The starting design was an 80-residue minibinder modelled against a NUDIX hydrolase from Methylococcaceae, with its second and third helices facing the target. Nothing was tested at the bench: the structures and every effect on binding are computed predictions.

Target sequence: MKPRPAADAEPRFLLYHLHPLSSRLLFVRHASGSVLTPRPLPFLSGTVEDDGADQKLDPIRQLSLGMQIHAGLGFEPGTLVVEREFLRQAEIPRAVVSIHLARFIALDPPHDEMRAKGGEFRPITELHGGHPVEMAVLRWAYEFLLGG

Starting design: MLEILDPNDPEDEKKYAKYWKKVKKIAKKYGVSPAYVNYKLHQANFKYLLKEYPIEKAIEIMEKIEESYYKLHKKYLRKQ

Backbone model:
Amino acid sequence: MKPRPAADAEPRFLLYHLHPLSSRLLFVRHASGSVLTPRPLPFLSGTVEDDGADQKLDPIRQLSLGMQIHAGLGFEPGTLVVEREFLRQAEIPRAVVSIHLARFIALDPPHDEMRAKGGEFRPITELHGGHPVEMAVLRWAYEFLLGG
Amino acid sequence: MLEILDPNDPEDEKKYAKYWKKVKKIAKKYGVSPAYVNYKLHQANFKYLLKEYPIEKAIEIMEKIEESYYKLHKKYLRKQ
């Protein structure tokens, strides 16, 4: 196998919309078929055990990640907010990848703009059969948002 | 606590309207938005379901509730 590009270890984002009136929760599945952007986790990845410690993003890191996701997907600044209180990890060969949660702040999900970028908003019950780590990330996000 | 409703059943439209009136009443009492109260009620319901079901089943039930409430709320808004 050739050396892995540095991109394999870059932060990943799970994108969601929580409807402010109804509490309907939708996640994005991207053109790759993955719920993670900018790219799926490598096939050989695993979960990192959560030891129960509160881990939060510092404000500078949150800002940097916010700029990264807006630029990477081509959304107008202010479209998404990175959740400070959600920080999870996946283990990949020779690295640990941070996994972040970002919310679309509009009243309704921007369906047309997301489809133009190759993604779609889906309820969690339609997001099955993916990589086990991605399924774990979805459950972690659901528990964070509704278990809370 | 929260039940799955049928958006096409006029009786469940009435149940939803009553539910939302309760949400607004609680919101006024505590000086918070109805959206915040609704969100907290959905969180409480999920925690309640986790006492009775594995997480996968609790999520399935919650998703049925959330989709039905989304549809019913859109109908509620149309009726002004």

From helix 2, the binder's Asn38 and His42 met the target's loop around Leu21 to Ser23, while Tyr39, Gln43, Phe46 and Lys47 gathered around the end of a target helix, from Tyr142 to Gly147. On helix 3, Ile55, Ile59 and Glu63 covered the target's Ile124, Thr125, Tyr142 and Glu143. Farther along, the binder's Glu66, Tyr70 and His73 lay against the target's stretch from His19 to Arg24. Each trial altered the current lead, initially this design, and was compared with it.

The predicted verdict on the first mutation, E60D, was essentially unchanged binding. Glu60, on binder helix 3, only grazed the target's Thr125, and aspartate did the same. Shortening a peripheral side chain while keeping its charge apparently mattered little, and the starting design remained the current lead.

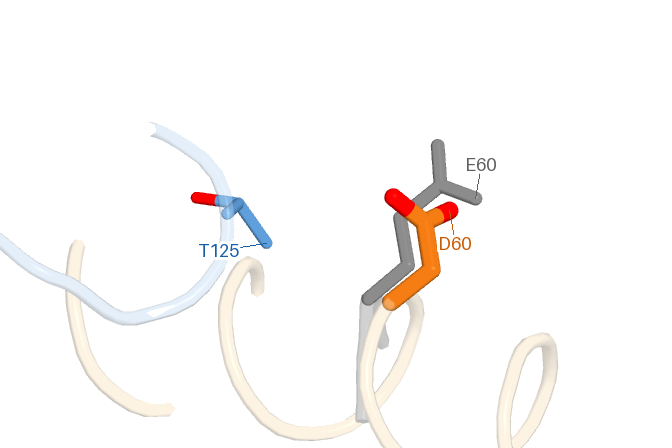
E60D beside the target's Thr125, with the old side chain gray, the new one orange and target residues blue. The close-ups each come from a single predicted structure, whose polar contacts are dashed; the discussion ignores those that don't recur across predictions.

Where I59R was made, predicted affinity fell steeply. Ile59, on helix 3, had rested against the target's Ile124 and Tyr142; with arginine, the binder could not be placed reliably. A long, charged side chain probably suited this hydrophobic patch poorly, and isoleucine stayed.

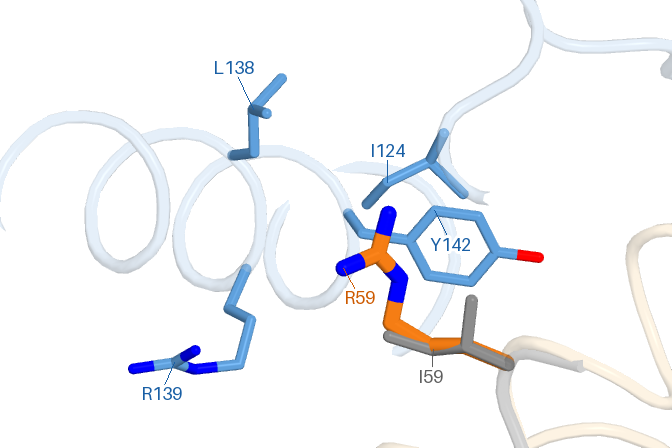
I59R laid onto the earlier design's pose, with the target's Ile124, Leu138, Arg139 and Tyr142.

In the model, Y39A left affinity for the target far lower. Tyr39, on helix 2, had packed against the target's Leu18 and Leu146 and hydrogen-bonded to the backbone of Leu145. Alanine's methyl group can neither span those leucines nor make that bond, which may explain why no dependable pose emerged. The mutation was dropped.

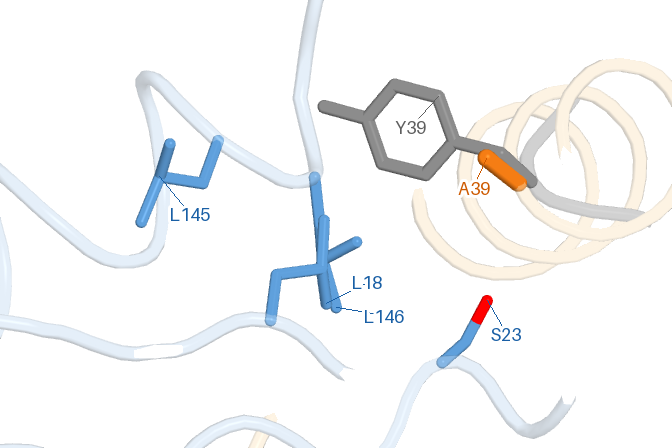
Y39A with the target's Leu18, Ser23, Leu145 and Leu146.

Carrying I59M, the binder was predicted to bind the target less readily. Methionine still touched the target's Ile124 and Tyr142, but the binder's Glu63 lost contact with both, including its hydrogen bond to Tyr142. New contacts with the target's Pro123 and Thr125 did not compensate. Isoleucine, which was kept, may have fitted better because it is compact and branched.

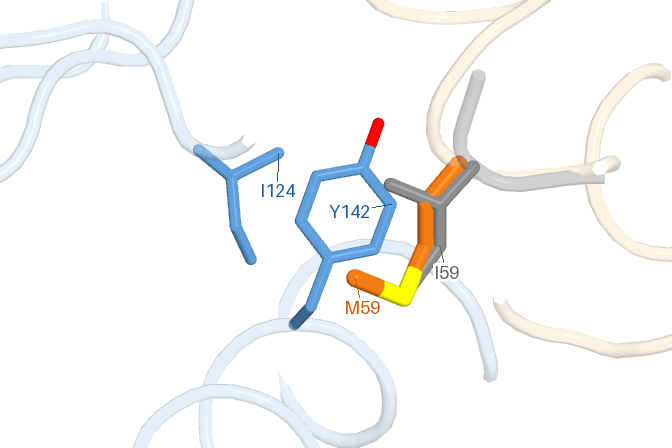
I59M with the target's Ile124 and Tyr142.

When introduced into helix 2, F46L impaired predicted binding. The phenylalanine ring had spanned the target's Tyr142, Leu146 and Gly147, whereas leucine reached only Leu146. The binder's Gln43 also lost its hydrogen bond to the target's Leu145 backbone, and Glu63 exchanged its bond to the target's Tyr142 for backbone partners at Ile124 and Thr125. Leucine seemed too small for this surface and was not adopted.

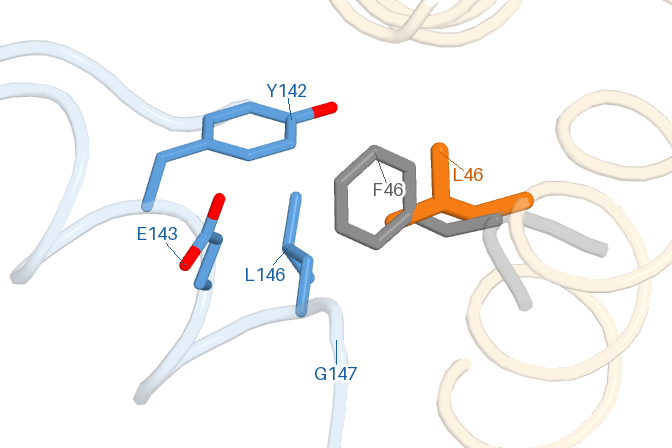
F46L with the target's Tyr142, Glu143, Leu146 and Gly147.

Following Y70H, predicted binding was enhanced. Histidine, on helix 3, kept tyrosine's packing against the target's His19, Ser22 and Arg24 and added hydrogen bonds to Ser22 and Arg24. Its smaller ring carries nitrogens that can donate or accept such bonds, a plausible advantage on a polar surface. Elsewhere, the binder's Asn38 gained a bond to the target's Ser22 backbone, and Glu66 replaced Glu63 as the hydrogen-bond partner of the target's Tyr142. This variant became the current lead.

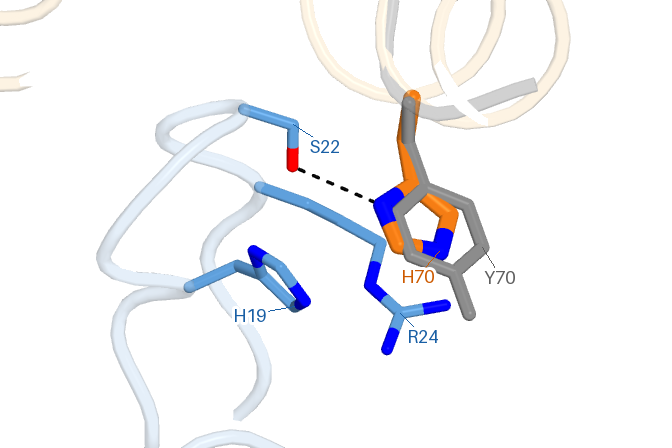
Y70H with the target's His19, Ser22 and Arg24.

The computed verdict on Y39Q was greatly reduced binding. Glutamine still reached the target's Leu18 but lost Leu146 and the bond to the Leu145 backbone, while the binder's Asn38 let go of the target's Ser22. Together with the alanine result, this suggested that the position needed tyrosine's broad ring and distant hydroxyl, so Tyr39 remained.

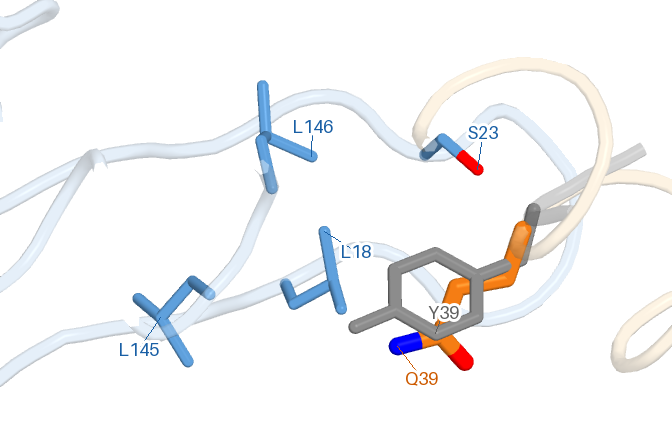
Y39Q with the target's Leu18, Ser23, Leu145 and Leu146.

With N38R in helix 2, modelled affinity dropped sharply. Asparagine's short amide had hydrogen-bonded to the backbone of the target's Leu21 and Ser22. Arginine gave no trustworthy placement of the binder, perhaps because it was too long to fit so close to the loop. The current lead was retained.

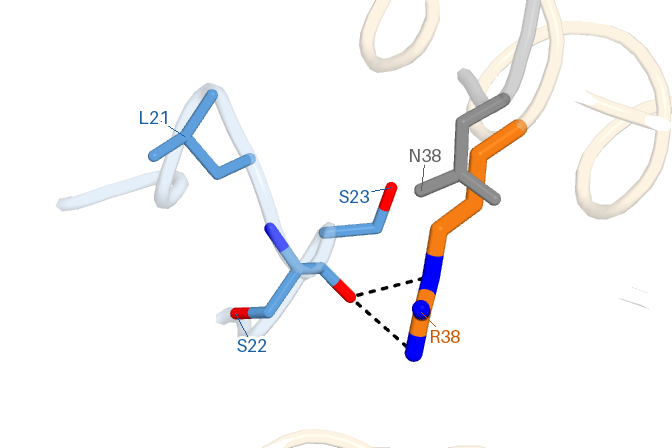
N38R with the target's Leu21, Ser22 and Ser23.

Tried again, now alongside His70, F46L left predicted affinity far lower. This time leucine touched the target's Tyr142 and Leu146 and lost only Gly147. The ring's reach toward that glycine may have mattered, although so modest a contact change did not fully explain so large a loss. Phe46 stayed.

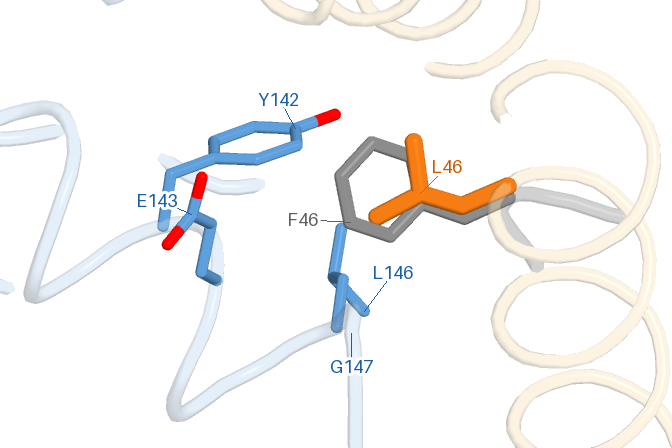
F46L with the target's Tyr142, Glu143, Leu146 and Gly147.

Given H70K, the binder was expected to bind the target much less readily. Histidine had both packed and hydrogen-bonded at the target's Ser22 and Arg24, and the lysine variant had no convincing pose. A flexible, positive side chain lacks the ring's shape and may have been repelled by Arg24. Histidine was kept.

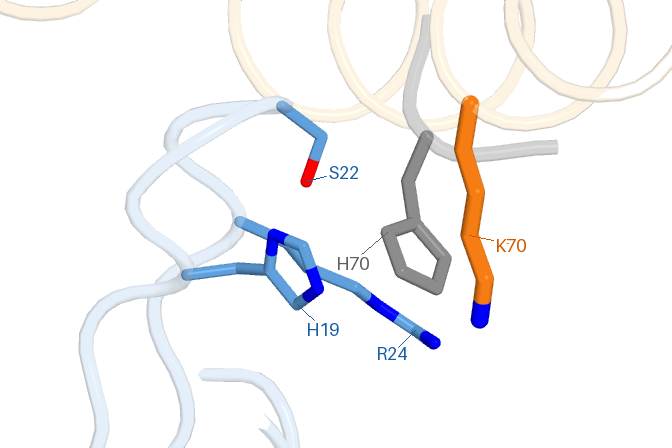
H70K with the target's His19, Ser22 and Arg24.

Introduced into helix 2, H42L greatly improved predicted binding. His42 had packed against the target's Ser23, yet leucine only brushed Ser22 and Ser23. Elsewhere, the binder's Ile59, Glu66 and Glu63 backbone gained contacts with the target's Arg139, Arg24 and Tyr142, respectively, while Asn38 lost its bond to the target's Leu21 and Tyr39 left Leu18. Leucine may have stabilized the helix or let the binder settle better, but its own contacts did not explain the gain. H42L joined Y70H in the current lead.

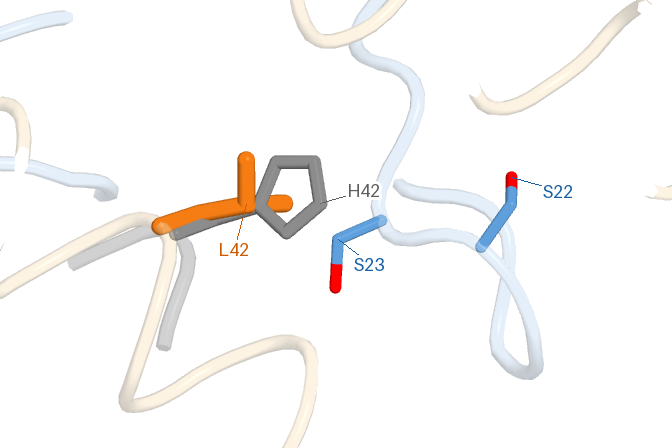
H42L with the target's Ser22 and Ser23.

After K47R, computed binding was about the same. Lys47, on helix 2, by now only skimmed the target's Gly147, and arginine skimmed Gly147 and Gly148; the binder's Tyr39 regained the target's Leu18. One long, positive side chain seemed as suitable as another at this edge, and the mutation was not carried forward.

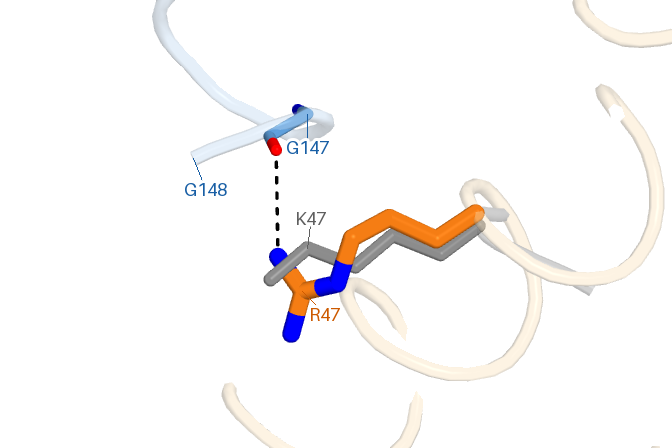
K47R with the target's Gly147 and Gly148.

For H73F, the predicted verdict was improved binding. His73, on helix 3, had no consistent target contact in the current lead, whereas phenylalanine lay against the target's Leu21 and Ser22. Covering the loop's leucine with a nonpolar ring probably helped. The binder's Tyr39 also recovered the target's Leu18, though Glu66 lost Arg24. The current lead now carried H42L, Y70H and H73F.

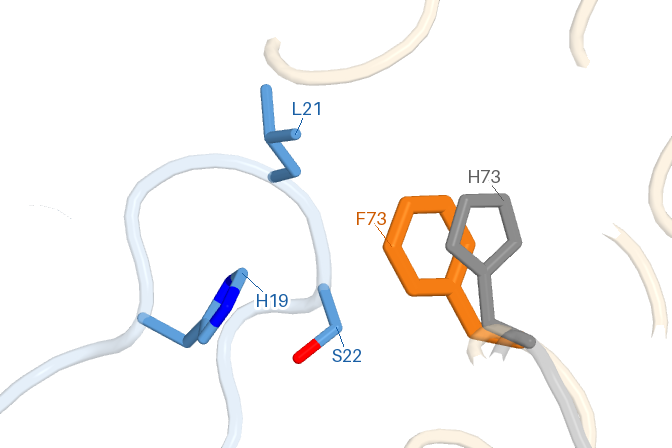
H73F with the target's His19, Leu21 and Ser22.

Where N38Q was made, predicted affinity slipped. Glutamine hydrogen-bonded to the backbone of the target's Leu21 as well as Ser22, asparagine's remaining partner, but the binder's Glu63 backbone lost its bond to the target's Tyr142. The extra length may have nudged the binder out of position, so that a local gain was paid for elsewhere. Asn38 stayed.

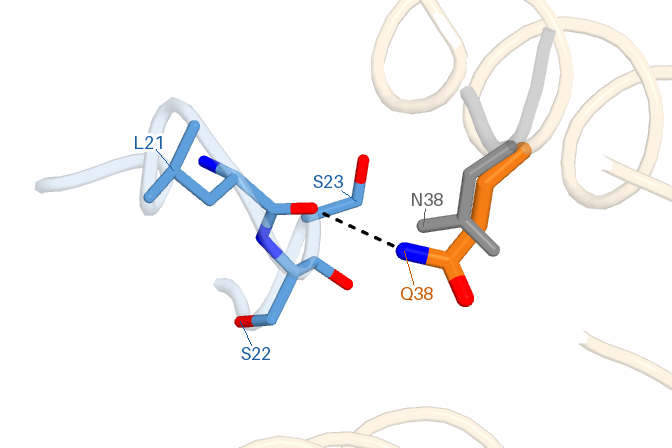
N38Q with the target's Leu21, Ser22 and Ser23.

E63Q appeared to leave modelled affinity where it was. Like glutamate, glutamine on helix 3 packed against the target's Pro123, Ile124 and Thr125, hydrogen-bonded to Thr125 and kept the bond from its own backbone to Tyr142. The negative charge therefore seemed dispensable. The current lead did not change.

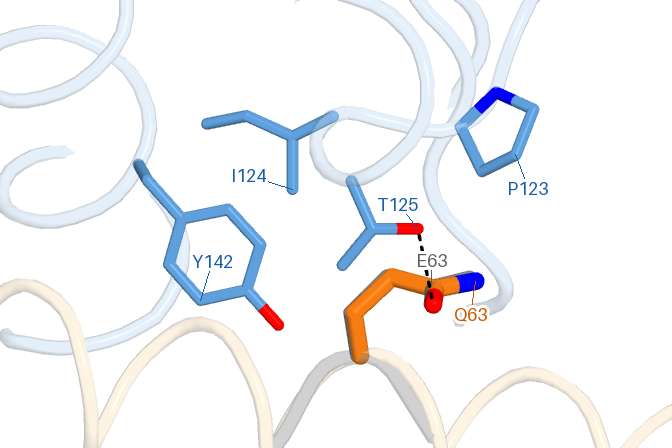
E63Q with the target's Pro123, Ile124, Thr125 and Tyr142.

Bearing E63V, the binder was predicted to bind much as before. Valine touched only the target's Thr125 and made none of glutamate's hydrogen bonds, and the binder's Ile59 and Met62 lost packing too. However, its Glu66 gained the target's Arg24 and Tyr142, and Glu67 also reached Arg24. These shifts may have offset the losses, showing that a residue rich in contacts can still be replaceable. Glu63 was retained.

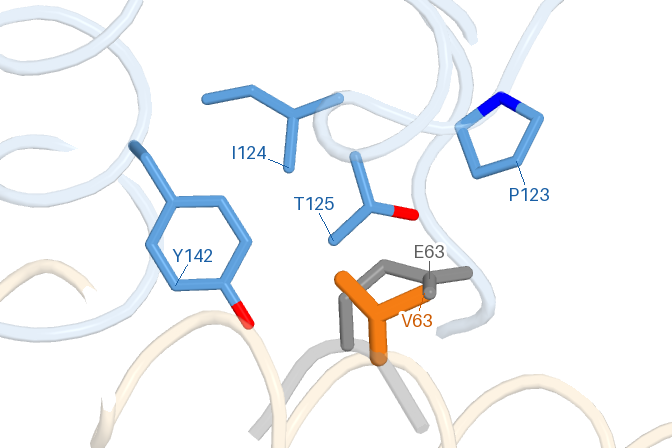
E63V with the target's Pro123, Ile124, Thr125 and Tyr142.

When placed in this binder, K47L severely impaired predicted binding. Lysine had scarcely met the target's Gly147, while leucine packed against Tyr142, Glu143, Leu146 and Gly147, but with the binder in a different pose. A hydrophobic side chain at this edge may have favored another, poorer arrangement, so its added contacts were no sign of progress. Lys47 stayed.

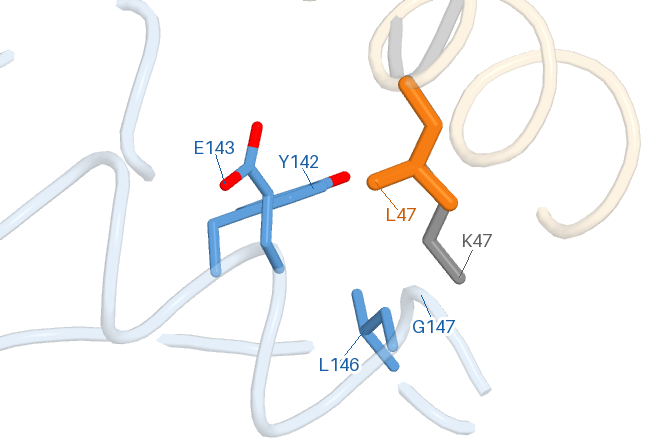
K47L with the target's Tyr142, Glu143, Leu146 and Gly147, the old binder laid onto the new pose.

Following F46I, predicted binding was reduced. Isoleucine kept the target's Tyr142 but missed Leu146 and Gly147, and the binder's Gln43, Ile59 and Met62 each lost an interaction. As with leucine, hydrophobicity without the ring's breadth seemed insufficient, and the mutation was discarded.

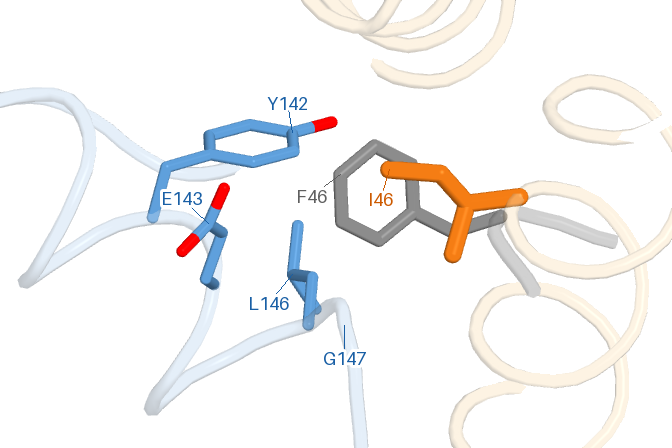
F46I with the target's Tyr142, Glu143, Leu146 and Gly147.

The modelled verdict on H70Y, a return to the starting residue, was reduced binding. Tyrosine touched the target's His19 and Arg24 but left Ser22 and lacked histidine's hydrogen bonds. The binder's Glu63 and Glu66 also lost contacts with the target's Tyr142 and Leu25, respectively. This supported the inference that histidine's polar ring suited the site, and His70 remained.

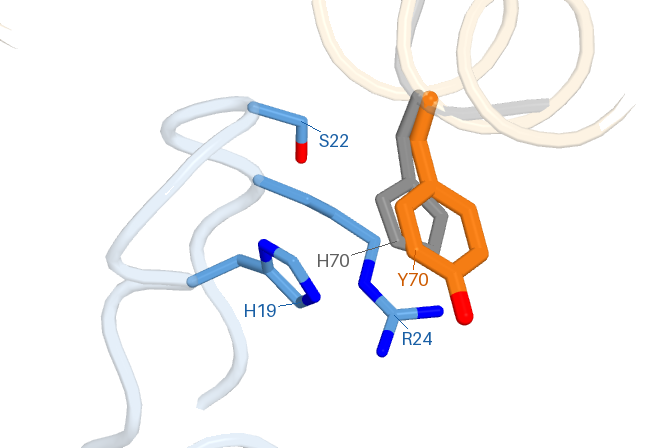
H70Y with the target's His19, Ser22 and Arg24.

The best design overall carried H42L, Y70H and H73F. It was predicted to bind far better than the starting design, with a confidently modelled interface.

Final design: MLEILDPNDPEDEKKYAKYWKKVKKIAKKYGVSPAYVNYKLLQANFKYLLKEYPIEKAIEIMEKIEESYHKLFKKYLRKQ

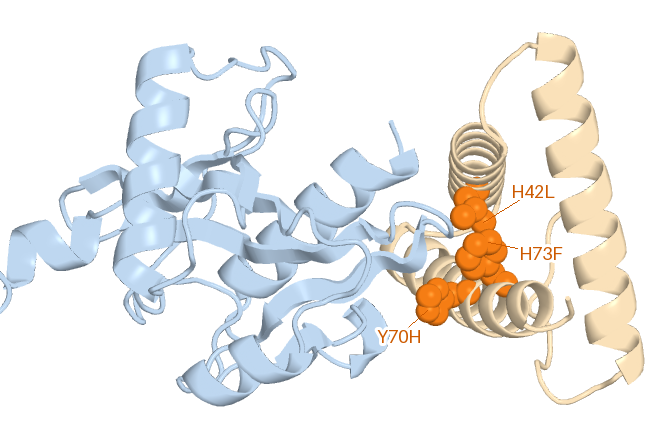
The final complex, with the target pale blue, the binder pale orange and the side chains that differ from the start as orange spheres.

For this target, the predictions favored broad aromatic side chains on binder helix 2: Tyr39 to bridge the target's Leu18 and Leu146 while bonding to the Leu145 backbone, and Phe46 to cover Tyr142, Leu146 and Gly147. On helix 3, they favored a compact, branched hydrophobe, Ile59, against the target's Ile124 and Tyr142. Around the target's loop, they preferred the short amide of Asn38 for the Ser22 backbone, the hydrogen-bonding ring of His70 for Ser22 and Arg24, and the nonpolar ring of Phe73 over Leu21. Leucine was strongly preferred to histidine at binder position 42, for reasons that remained uncertain.

Binder positions 60 and 63 tolerated the replacements tried, and position 47 accepted either lysine or arginine. The predictions argued against smaller side chains at 39 and 46, longer ones at 38, methionine or arginine at 59, lysine or tyrosine at 70, and leucine at 47. Throughout, an added contact was worth judging by what happened to the rest of the interface.